Shaping a nanobody against a DUF5615 protein

A tyrosine near the target's C-terminus, just beyond the end of a strand, is the landmark of this site. The target is a bacterial DUF5615 domain-containing protein, and the binder is a nanobody. All structures here are computed, and every change in binding is a prediction rather than a measurement.

Target: MRILLDEDIPIRFRLHFQKEVNVETVEYRGWKGLKNGALLYAAQEHFDVLVTMDNNIPDQQPLQRFKLSVVILRAPSKRLEDLLKLMPELESILSGLQVGQAVRIYPPE

Starting nanobody: QVQLQESGGGLVQAGGSLRLSCAASGSISSSRNVGWYRQAPGKEREFVAGIDTDGSTVYADSVKGRFTISRDNAKNTVYLQMNSLKPEDTAVYYCAVLRTFFLNQRSVTLNSYLYWGQGTQVTVSS

Predicted complex (target, then binder):
Amino acid sequence: MRILLDEDIPIRFRLHFQKEVNVETVEYRGWKGLKNGALLYAAQEHFDVLVTMDNNIPDQQPLQRFKLSVVILRAPSKRLEDLLKLMPELESILSGLQVGQAVRIYPPE
Amino acid sequence: QVQLQESGGGLVQAGGSLRLSCAASGSISSSRNVGWYRQAPGKEREFVAGIDTDGSTVYADSVKGRFTISRDNAKNTVYLQMNSLKPEDTAVYYCAVLRTFFLNQRSVTLNSYLYWGQGTQVTVSS
Repeated sequence: MRILLDEDIPIRFRLHFQKEVNVETVEYRGWKGLKNGALLYAAQEHFDVLVTMDNNIPDQQPLQRFKLSVVILRAPSKRLEDLLKLMPELESILSGLQVGQAVRIYPPE
Repeated sequence: QVQLQESGGGLVQAGGSLRLSCAASGSISSSRNVGWYRQAPGKEREFVAGIDTDGSTVYADSVKGRFTISRDNAKNTVYLQMNSLKPEDTAVYYCAVLRTFFLNQRSVTLNSYLYWGQGTQVTVSS
């Protein structure tokens, strides 16, 4: 499974995945600053999942038209420690994601 | 500690209507997602409808067009309006605060929730 982390995700978040997955960042791919439609279009040929904090993607984009799933992290802040609280649930849903799905993940508290 | 309390269940004739309520207390705010699930005797608990923090709604295919989920921001309460009820809608209905909310599909696992209510019985007679 190939995971792309959006530019609003702290780079170090990539290092905390416990499952055997391939994780890249938008910055490493050279896609920083792409608008959501362009990002999804570019990512769908190389990745299975986009992980982002941008809650507006499902309203802006017809996700059923894209070959990937979008996971939206609903953390209280962009701080790594807050995002890491969502990692267990993120990893638990990865194997069950279907193409074109959008899912929001909320903190355990 | 969050507590959820369902109410509004009862006995109703096929074709009738009921409105279920899910009242939340404790740390849950009007900004948390809520899902309704149901469980008939001898069956697994299944998703019915959900409302996310931004007001987005999702419905199971079996209830789409007949059930409406809504939220009263002032009362920290979520409602499930159930119209055109059928005998197969007979079940205990549960509300839950979810860890995950699937925006374009009704499928959730039972382990994707933070808190359940105690349930309210809905019985639809033919």

Numbering runs sequentially along each chain, not by an antibody scheme. At the start, the binder's CDR1 and CDR2 loops meet that tyrosine, Tyr106, while CDR3 pairs backbone to backbone with the target's Ala102, Arg104 and Tyr106. Replacements are always in the binder, and each variant is made from, and compared with, the best design so far.

Q: What happens with Asp54 to Glu in CDR2 and Thr100 to Leu in CDR3?

A: The variant is predicted to bind worse, and is dropped. Glu54 trades a salt bridge with target Arg104 for one with Arg74, escapes the like charge of Asp59 and hydrogen-bonds to Asn55. Leu100 keeps threonine's packing on target Glu89 and Val103 and adds Ile93 and Ile105, while binder Thr53 stops packing on target Tyr106. Neither replacement can be blamed separately.

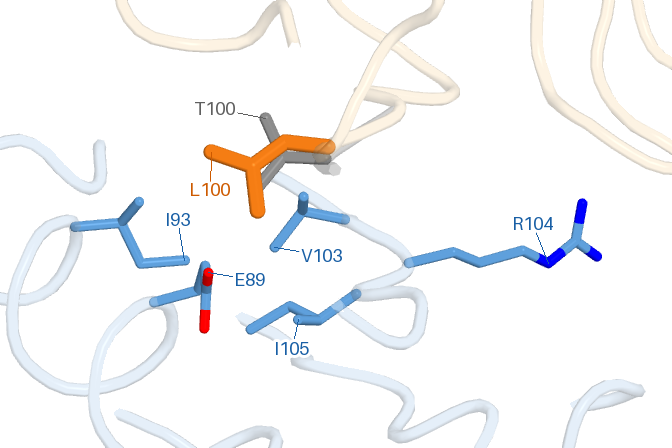
Thr100 to Leu near target Glu89, Ile93, Val103 and Ile105, with the old side chain gray, the new one orange and target residues blue. Dashes in these pictures mark polar contacts in a single prediction; the text counts only contacts that most of the models share.

Q: What about Thr100 to Ile alone?

A: Predicted affinity rises, making this the best design so far. Ile100 still rests on target Glu89 and exchanges Val103 for Ile93. Binder Arg99 gains packing on target Pro107, though binder Asn33 slips off target Tyr106. Isoleucine keeps threonine's branching near the backbone without its hydroxyl, which may suit this largely nonpolar spot.

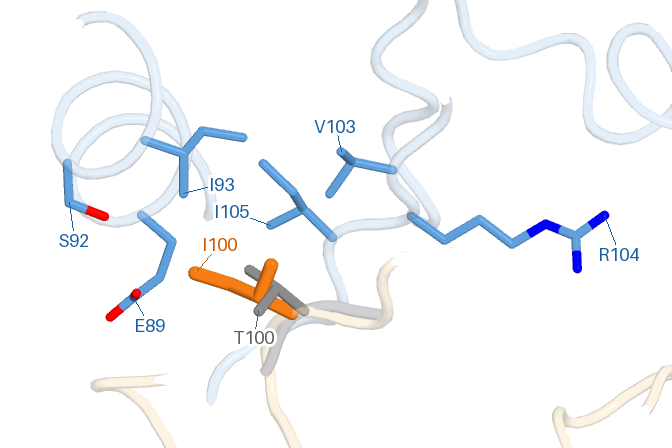
Thr100 to Ile beside target Glu89, Ile93 and Val103.

Q: How does Asp54 to Glu fare with Phe102 to Tyr in CDR3?

A: This pair is expected to make a weaker binder, so it is set aside. Glu54 again reaches target Asn55 and Arg74, and packs against Arg104 instead of forming a salt bridge. Tyr102 lies on target Gln101 and Val103 just as phenylalanine does, and binder Asn33 returns to target Tyr106. These contacts offer no clear cause.

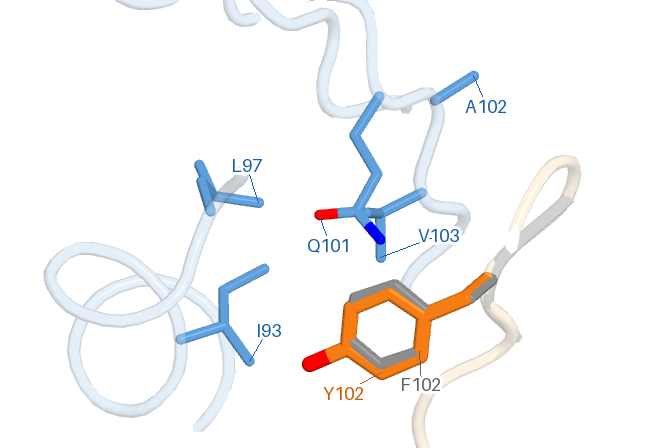
Phe102 to Tyr near target Gln101 and Val103.

Q: And Phe102 to Tyr with Asn33 to Pro in CDR1?

A: The variant is predicted to bind better, and both replacements are carried forward. Where Asn33 only grazes target Tyr106, Pro33 packs against it. Tyr102 keeps the same partners, while binder Arg99 loses target Pro107 and binder Ile100 loses target Ile93. Proline sits well on aromatic rings and may steady the loop, but the credit belongs to the pair.

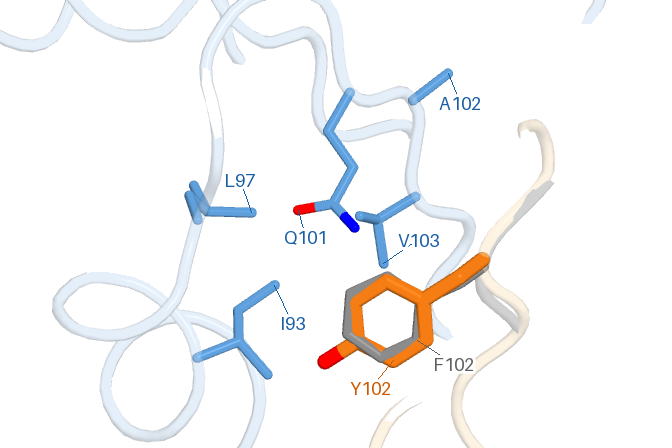
Phe102 to Tyr with target Gln101, Ala102 and Val103.

Q: What comes of Thr53 to Ile and Ser56 to Asn, both in CDR2?

A: Predicted affinity falls, and neither is kept. Ile53 still packs on target Tyr106 but cannot make threonine's hydrogen bond to it. Ser56 only brushes target Arg104, and Asn56 does little more, also skimming Asp59. Binder Asp54 gains a hydrogen bond to target Asn55 and moves away from Asp59. The missing hydroxyl is a plausible cause, though it is not tested alone.

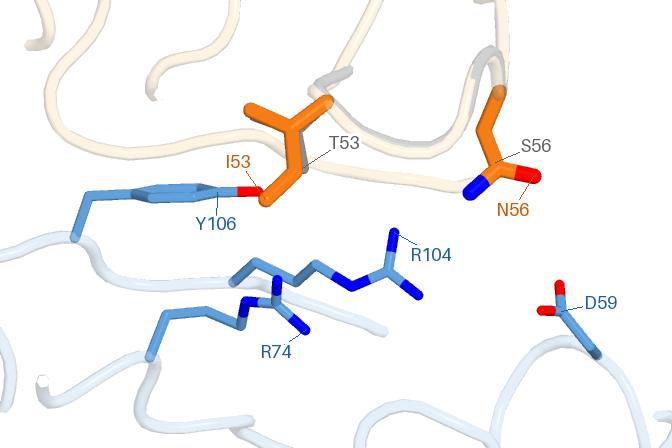
Thr53 to Ile and Ser56 to Asn near target Asp59, Arg104 and Tyr106.

Q: What does Arg32 to Tyr do in CDR1?

A: It is predicted to stabilize the complex, and gives the new best design so far. Arg32 hydrogen-bonds to the target backbone at Pro107 and Glu109. Tyr32 keeps the Pro107 bond and adds packing on target Tyr106 and Pro107, so a ring that can also hydrogen-bond seems to suit this loop. Binder Arg99 regains target Pro107 and binder Tyr115 engages target Glu109, while binder Asn104 loses its bond to target Ala102.

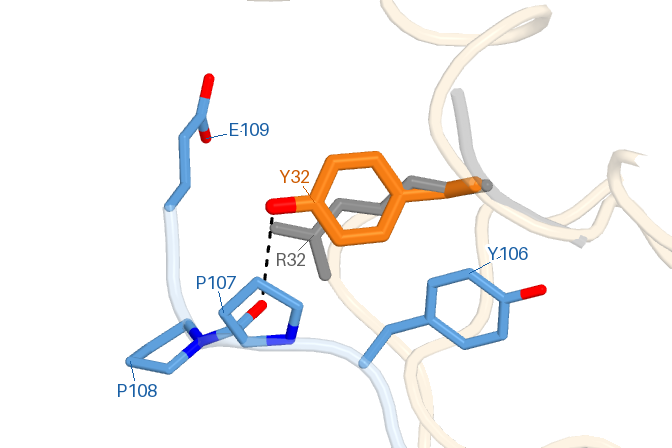
Arg32 to Tyr beside target Tyr106, Pro107 and Glu109.

Q: How do Phe101 to Leu and Asn104 to Arg work out in CDR3?

A: In the prediction this variant scores below the best design so far, and is discarded. Leu101 preserves the backbone pairing with target Arg104. The binder's new Arg104 keeps asparagine's hydrogen bond to target Gly100 and its packing on Gln101, adding a backbone bond to Gln101. With no contact lost, the decline is unexplained.

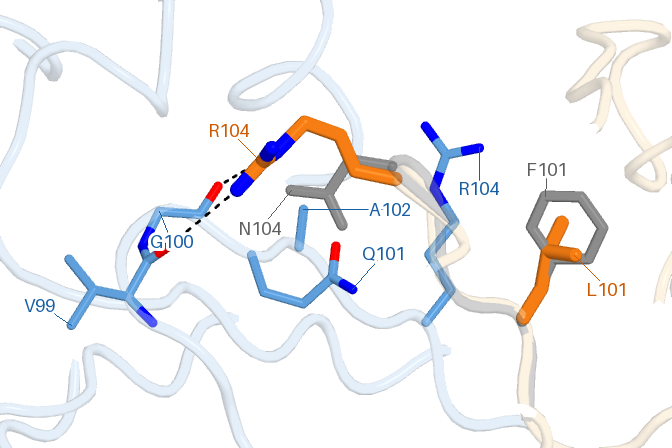
Phe101 to Leu and Asn104 to Arg near target Gly100, Gln101 and Arg104.

Q: What does Asp54 to Glu do by itself?

A: Predicted affinity is about the same, so Asp54 stays. The longer side chain leaves target Asp59, moves its salt bridge from Arg104 to Arg74, hydrogen-bonds to Asn55 and packs on Asn55 and Arg104. Binder Thr53 gains a hydrogen bond to target Arg74, but binder Asp52 loses its bond to target Tyr106. The gains and losses apparently cancel.

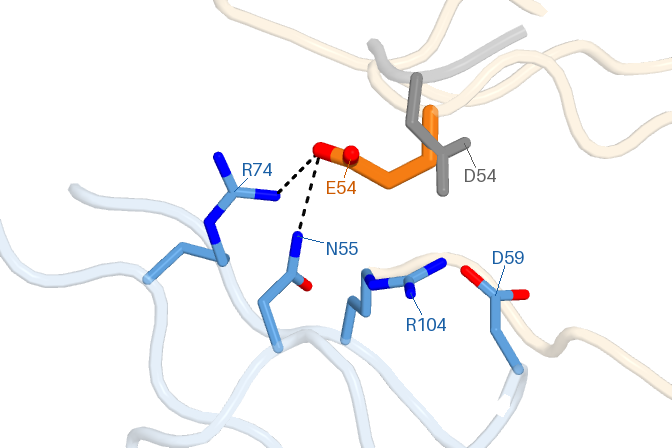
Asp54 to Glu among target Asn55, Asp59, Arg74 and Arg104.

Q: What follows from Phe101 to Tyr?

A: A weaker binder is expected, and Phe101 is retained. Either residue holds target Arg104 through the backbone, and the added hydroxyl finds no target partner. Binder Leu103 gains packing on target Val103, while binder Asn104 loses its hydrogen bond to target Gly100. A small shift in CDR3 may be responsible.

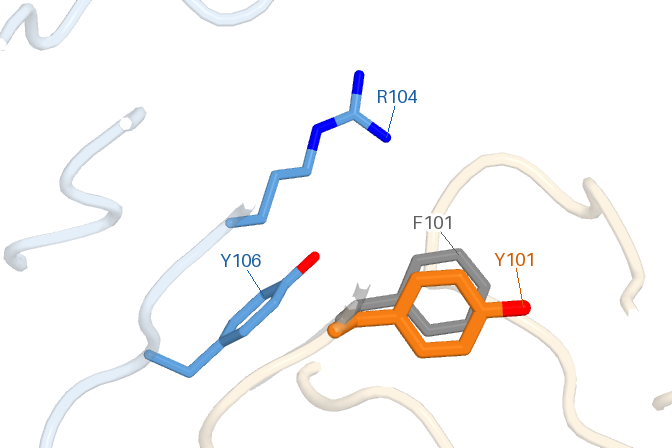
Phe101 to Tyr near target Arg104 and Tyr106.

Q: What if Ser31 to Arg in CDR1 accompanies Asp54 to Glu?

A: Predicted binding hardly moves, and the pair is not adopted. Ser31 is only at the fringe of target Tyr106, whereas Arg31 forms a salt bridge with target Glu109. Glu54 behaves as it does alone, binder Asp52 again loses its bond to target Tyr106, and binder Tyr115 stops packing on Glu109. A salt bridge at the chain's end may be too exposed to add much.

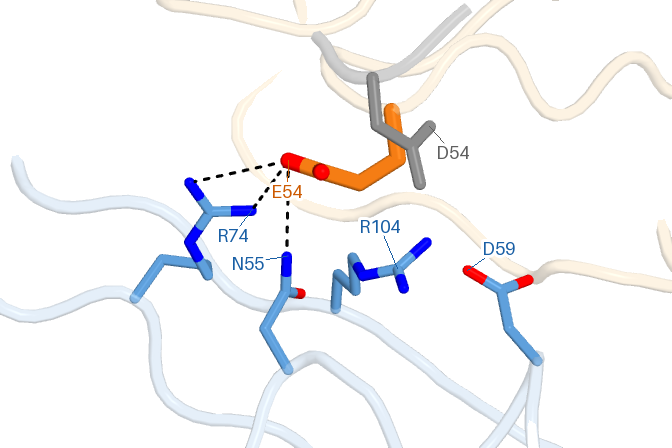
Asp54 to Glu with target Asn55, Asp59, Arg74 and Arg104.

Q: What is the effect of Tyr32 to Ser?

A: The design is predicted to bind worse, so tyrosine stays. Serine makes no lasting target contact, giving up the packing on target Tyr106 and Pro107 and the bond to Pro107. Binder Arg99 and Tyr115 also lose packing, although binder Leu114 gains target Pro108 and binder Asn104 recovers target Ala102. A hydroxyl seems of little use without the ring's reach.

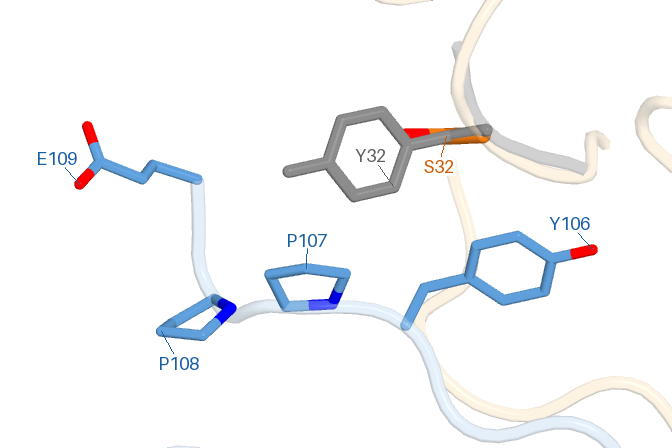
Tyr32 to Ser beside target Tyr106 and Pro107.

Q: What about Asp52 to Trp in CDR2 with Tyr115 to Asn in CDR3?

A: Predicted affinity falls sharply, and the variant is rejected. Asp52 forms a salt bridge with target Arg104 and a hydrogen bond to Tyr106, while Tyr115 packs against and hydrogen-bonds to target Glu109. The variant cannot be placed reliably on the target, so its contacts are unknown. A bulky, uncharged tryptophan could disrupt that polar cluster, but the replacements are not separated.

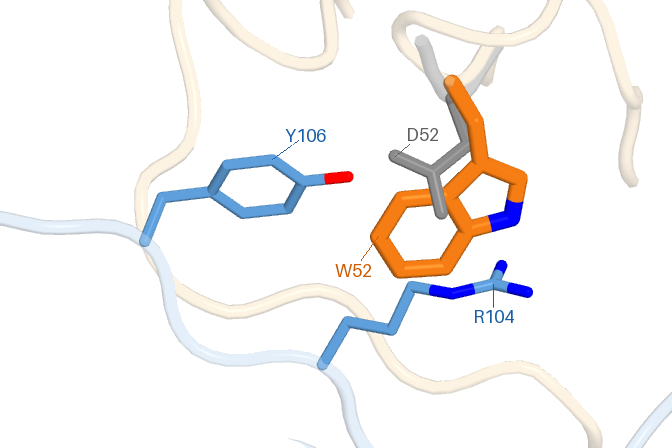
Asp52 to Trp near target Arg104 and Tyr106.

Q: How does Tyr115 to Lys compare?

A: It is predicted to bind about as well, and Tyr115 remains. Despite its opposite charge, lysine does not hold on to target Glu109, and binder Asn104 regains its bond to target Ala102. Tyrosine's contacts here look dispensable, which points toward Trp52 as the likelier trouble in the previous variant.

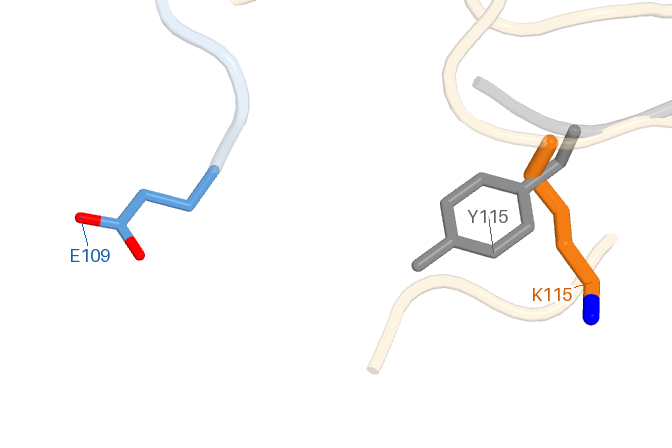
Tyr115 to Lys near target Glu109.

Q: What happens with Tyr32 to Ile?

A: It is predicted to destabilize the complex greatly, and is not kept. Ile32 packs on target Tyr106 but loses both the packing and the hydrogen bond at Pro107, while binder Asn104 regains target Ala102. Nonpolar bulk alone appears insufficient. The contacts do not explain why the predicted loss is larger than with serine.

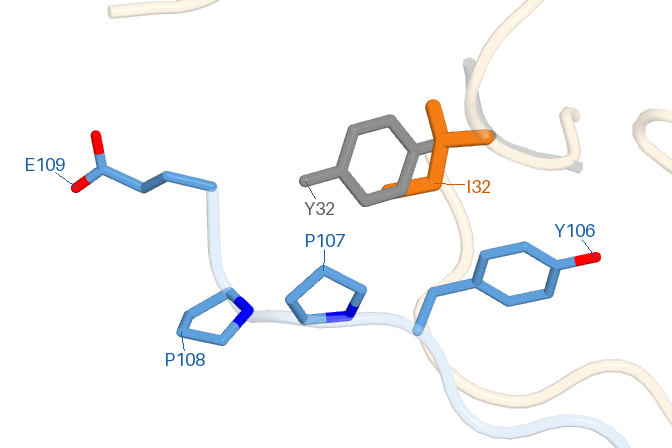
Tyr32 to Ile beside target Tyr106 and Pro107.

Q: What does the binder's Arg106 to Tyr do in CDR3?

A: Predicted affinity is essentially unchanged, so arginine stays. Neither side chain has a settled contact with the target, which probably explains why exchanging a charge for a ring matters so little.

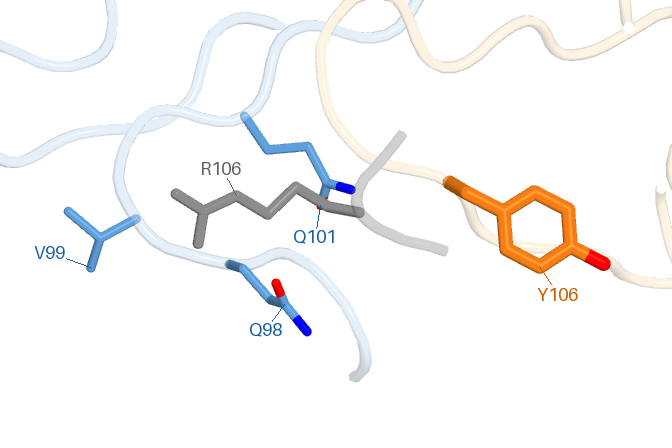
Binder Arg106 to Tyr, with target Gln98, Val99 and Gln101.

Q: How do Pro33 to Leu and Leu103 to Met fare together?

A: The result is expected to be a much weaker binder, and is dropped. Leu33 still packs on target Tyr106, and Met103 keeps leucine's packing on target Pro58, Ala102 and Arg104 and its backbone bond to Ala102. CDR2 rearranges, however: Thr53 lets go of target Tyr106, Asp54 leaves target Asp59, and Asp52 adds contacts with target Asn55, Arg74 and Tyr106. Losing proline's compact ring might unsettle this area, but methionine could contribute too.

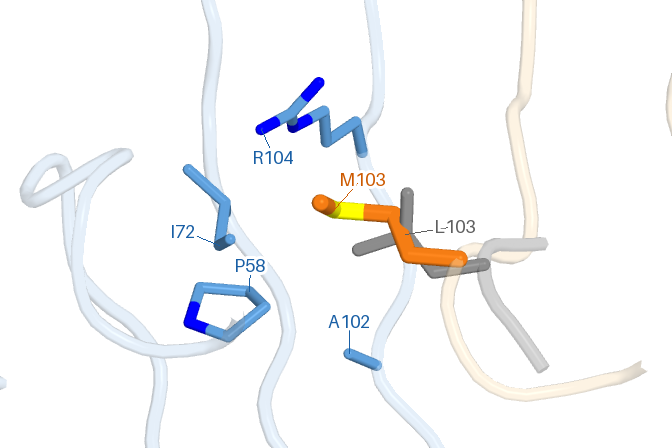
Leu103 to Met among target Pro58, Ala102 and Arg104.

Q: What about Tyr115 to Arg?

A: The prediction is about level, and Tyr115 is kept. Like lysine, arginine gives up the hydrogen bond and packing at target Glu109 without forming a steady salt bridge. This again suggests a tolerant position.

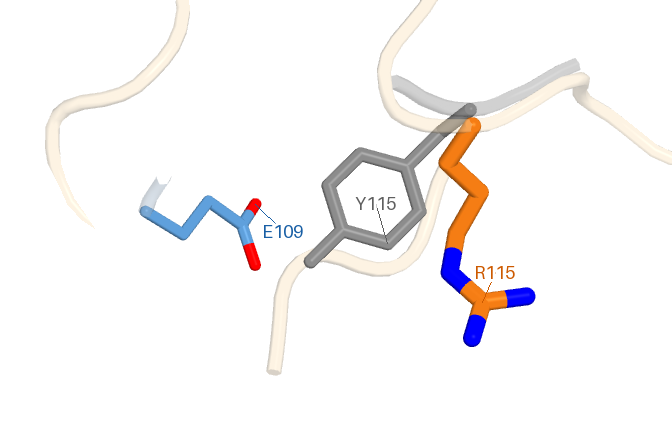
Tyr115 to Arg near target Glu109.

The best design overall carries Arg32 to Tyr, Asn33 to Pro, Thr100 to Ile and Phe102 to Tyr. It is predicted to bind far better than the starting nanobody, with a confidently modelled interface.

Final nanobody: QVQLQESGGGLVQAGGSLRLSCAASGSISSSYPVGWYRQAPGKEREFVAGIDTDGSTVYADSVKGRFTISRDNAKNTVYLQMNSLKPEDTAVYYCAVLRIFYLNQRSVTLNSYLYWGQGTQVTVSS

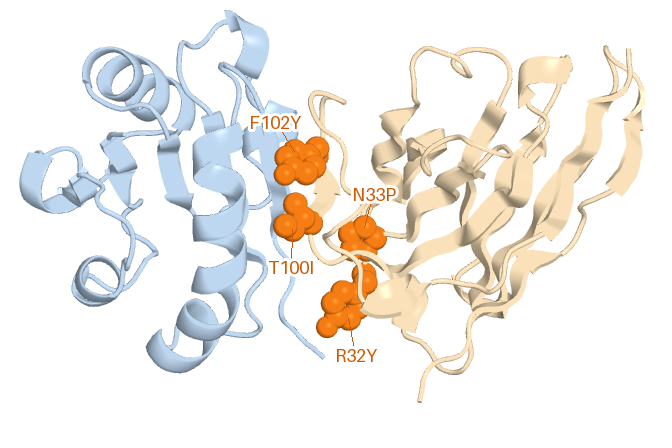
The final complex, with the target pale blue, the binder pale orange and the side chains that differ from the start as orange spheres.

The predictions favor a binder that surrounds target Tyr106. Binder position 32 does best with tyrosine, which packs and also hydrogen-bonds to the backbone of target Pro107. Beside it, the favored design has compact Pro33, a hydroxyl on Thr53 and acidic Asp52, which links target Tyr106 and Arg104. Position 54 accepts either acid when changed alone.

Along the target's strand, the predictions favor CDR3 backbone pairing through Arg99, Phe101 and Leu103. Binder Arg99 supplies a positive charge and Ile100 branched, nonpolar packing at target Glu89. An aromatic residue at 102 covers target Gln101 and Val103, and Leu103 fits against target Pro58.

The models argue against serine or isoleucine at binder position 32 and tyrosine at 101. Trp52, Ile53, Leu33, Met103, Leu100, Leu101 and Arg104 in the binder warrant caution, though each appears only in a losing pair. Positive charges near target Glu109 bring no predicted gain, and neither does tyrosine at binder position 106.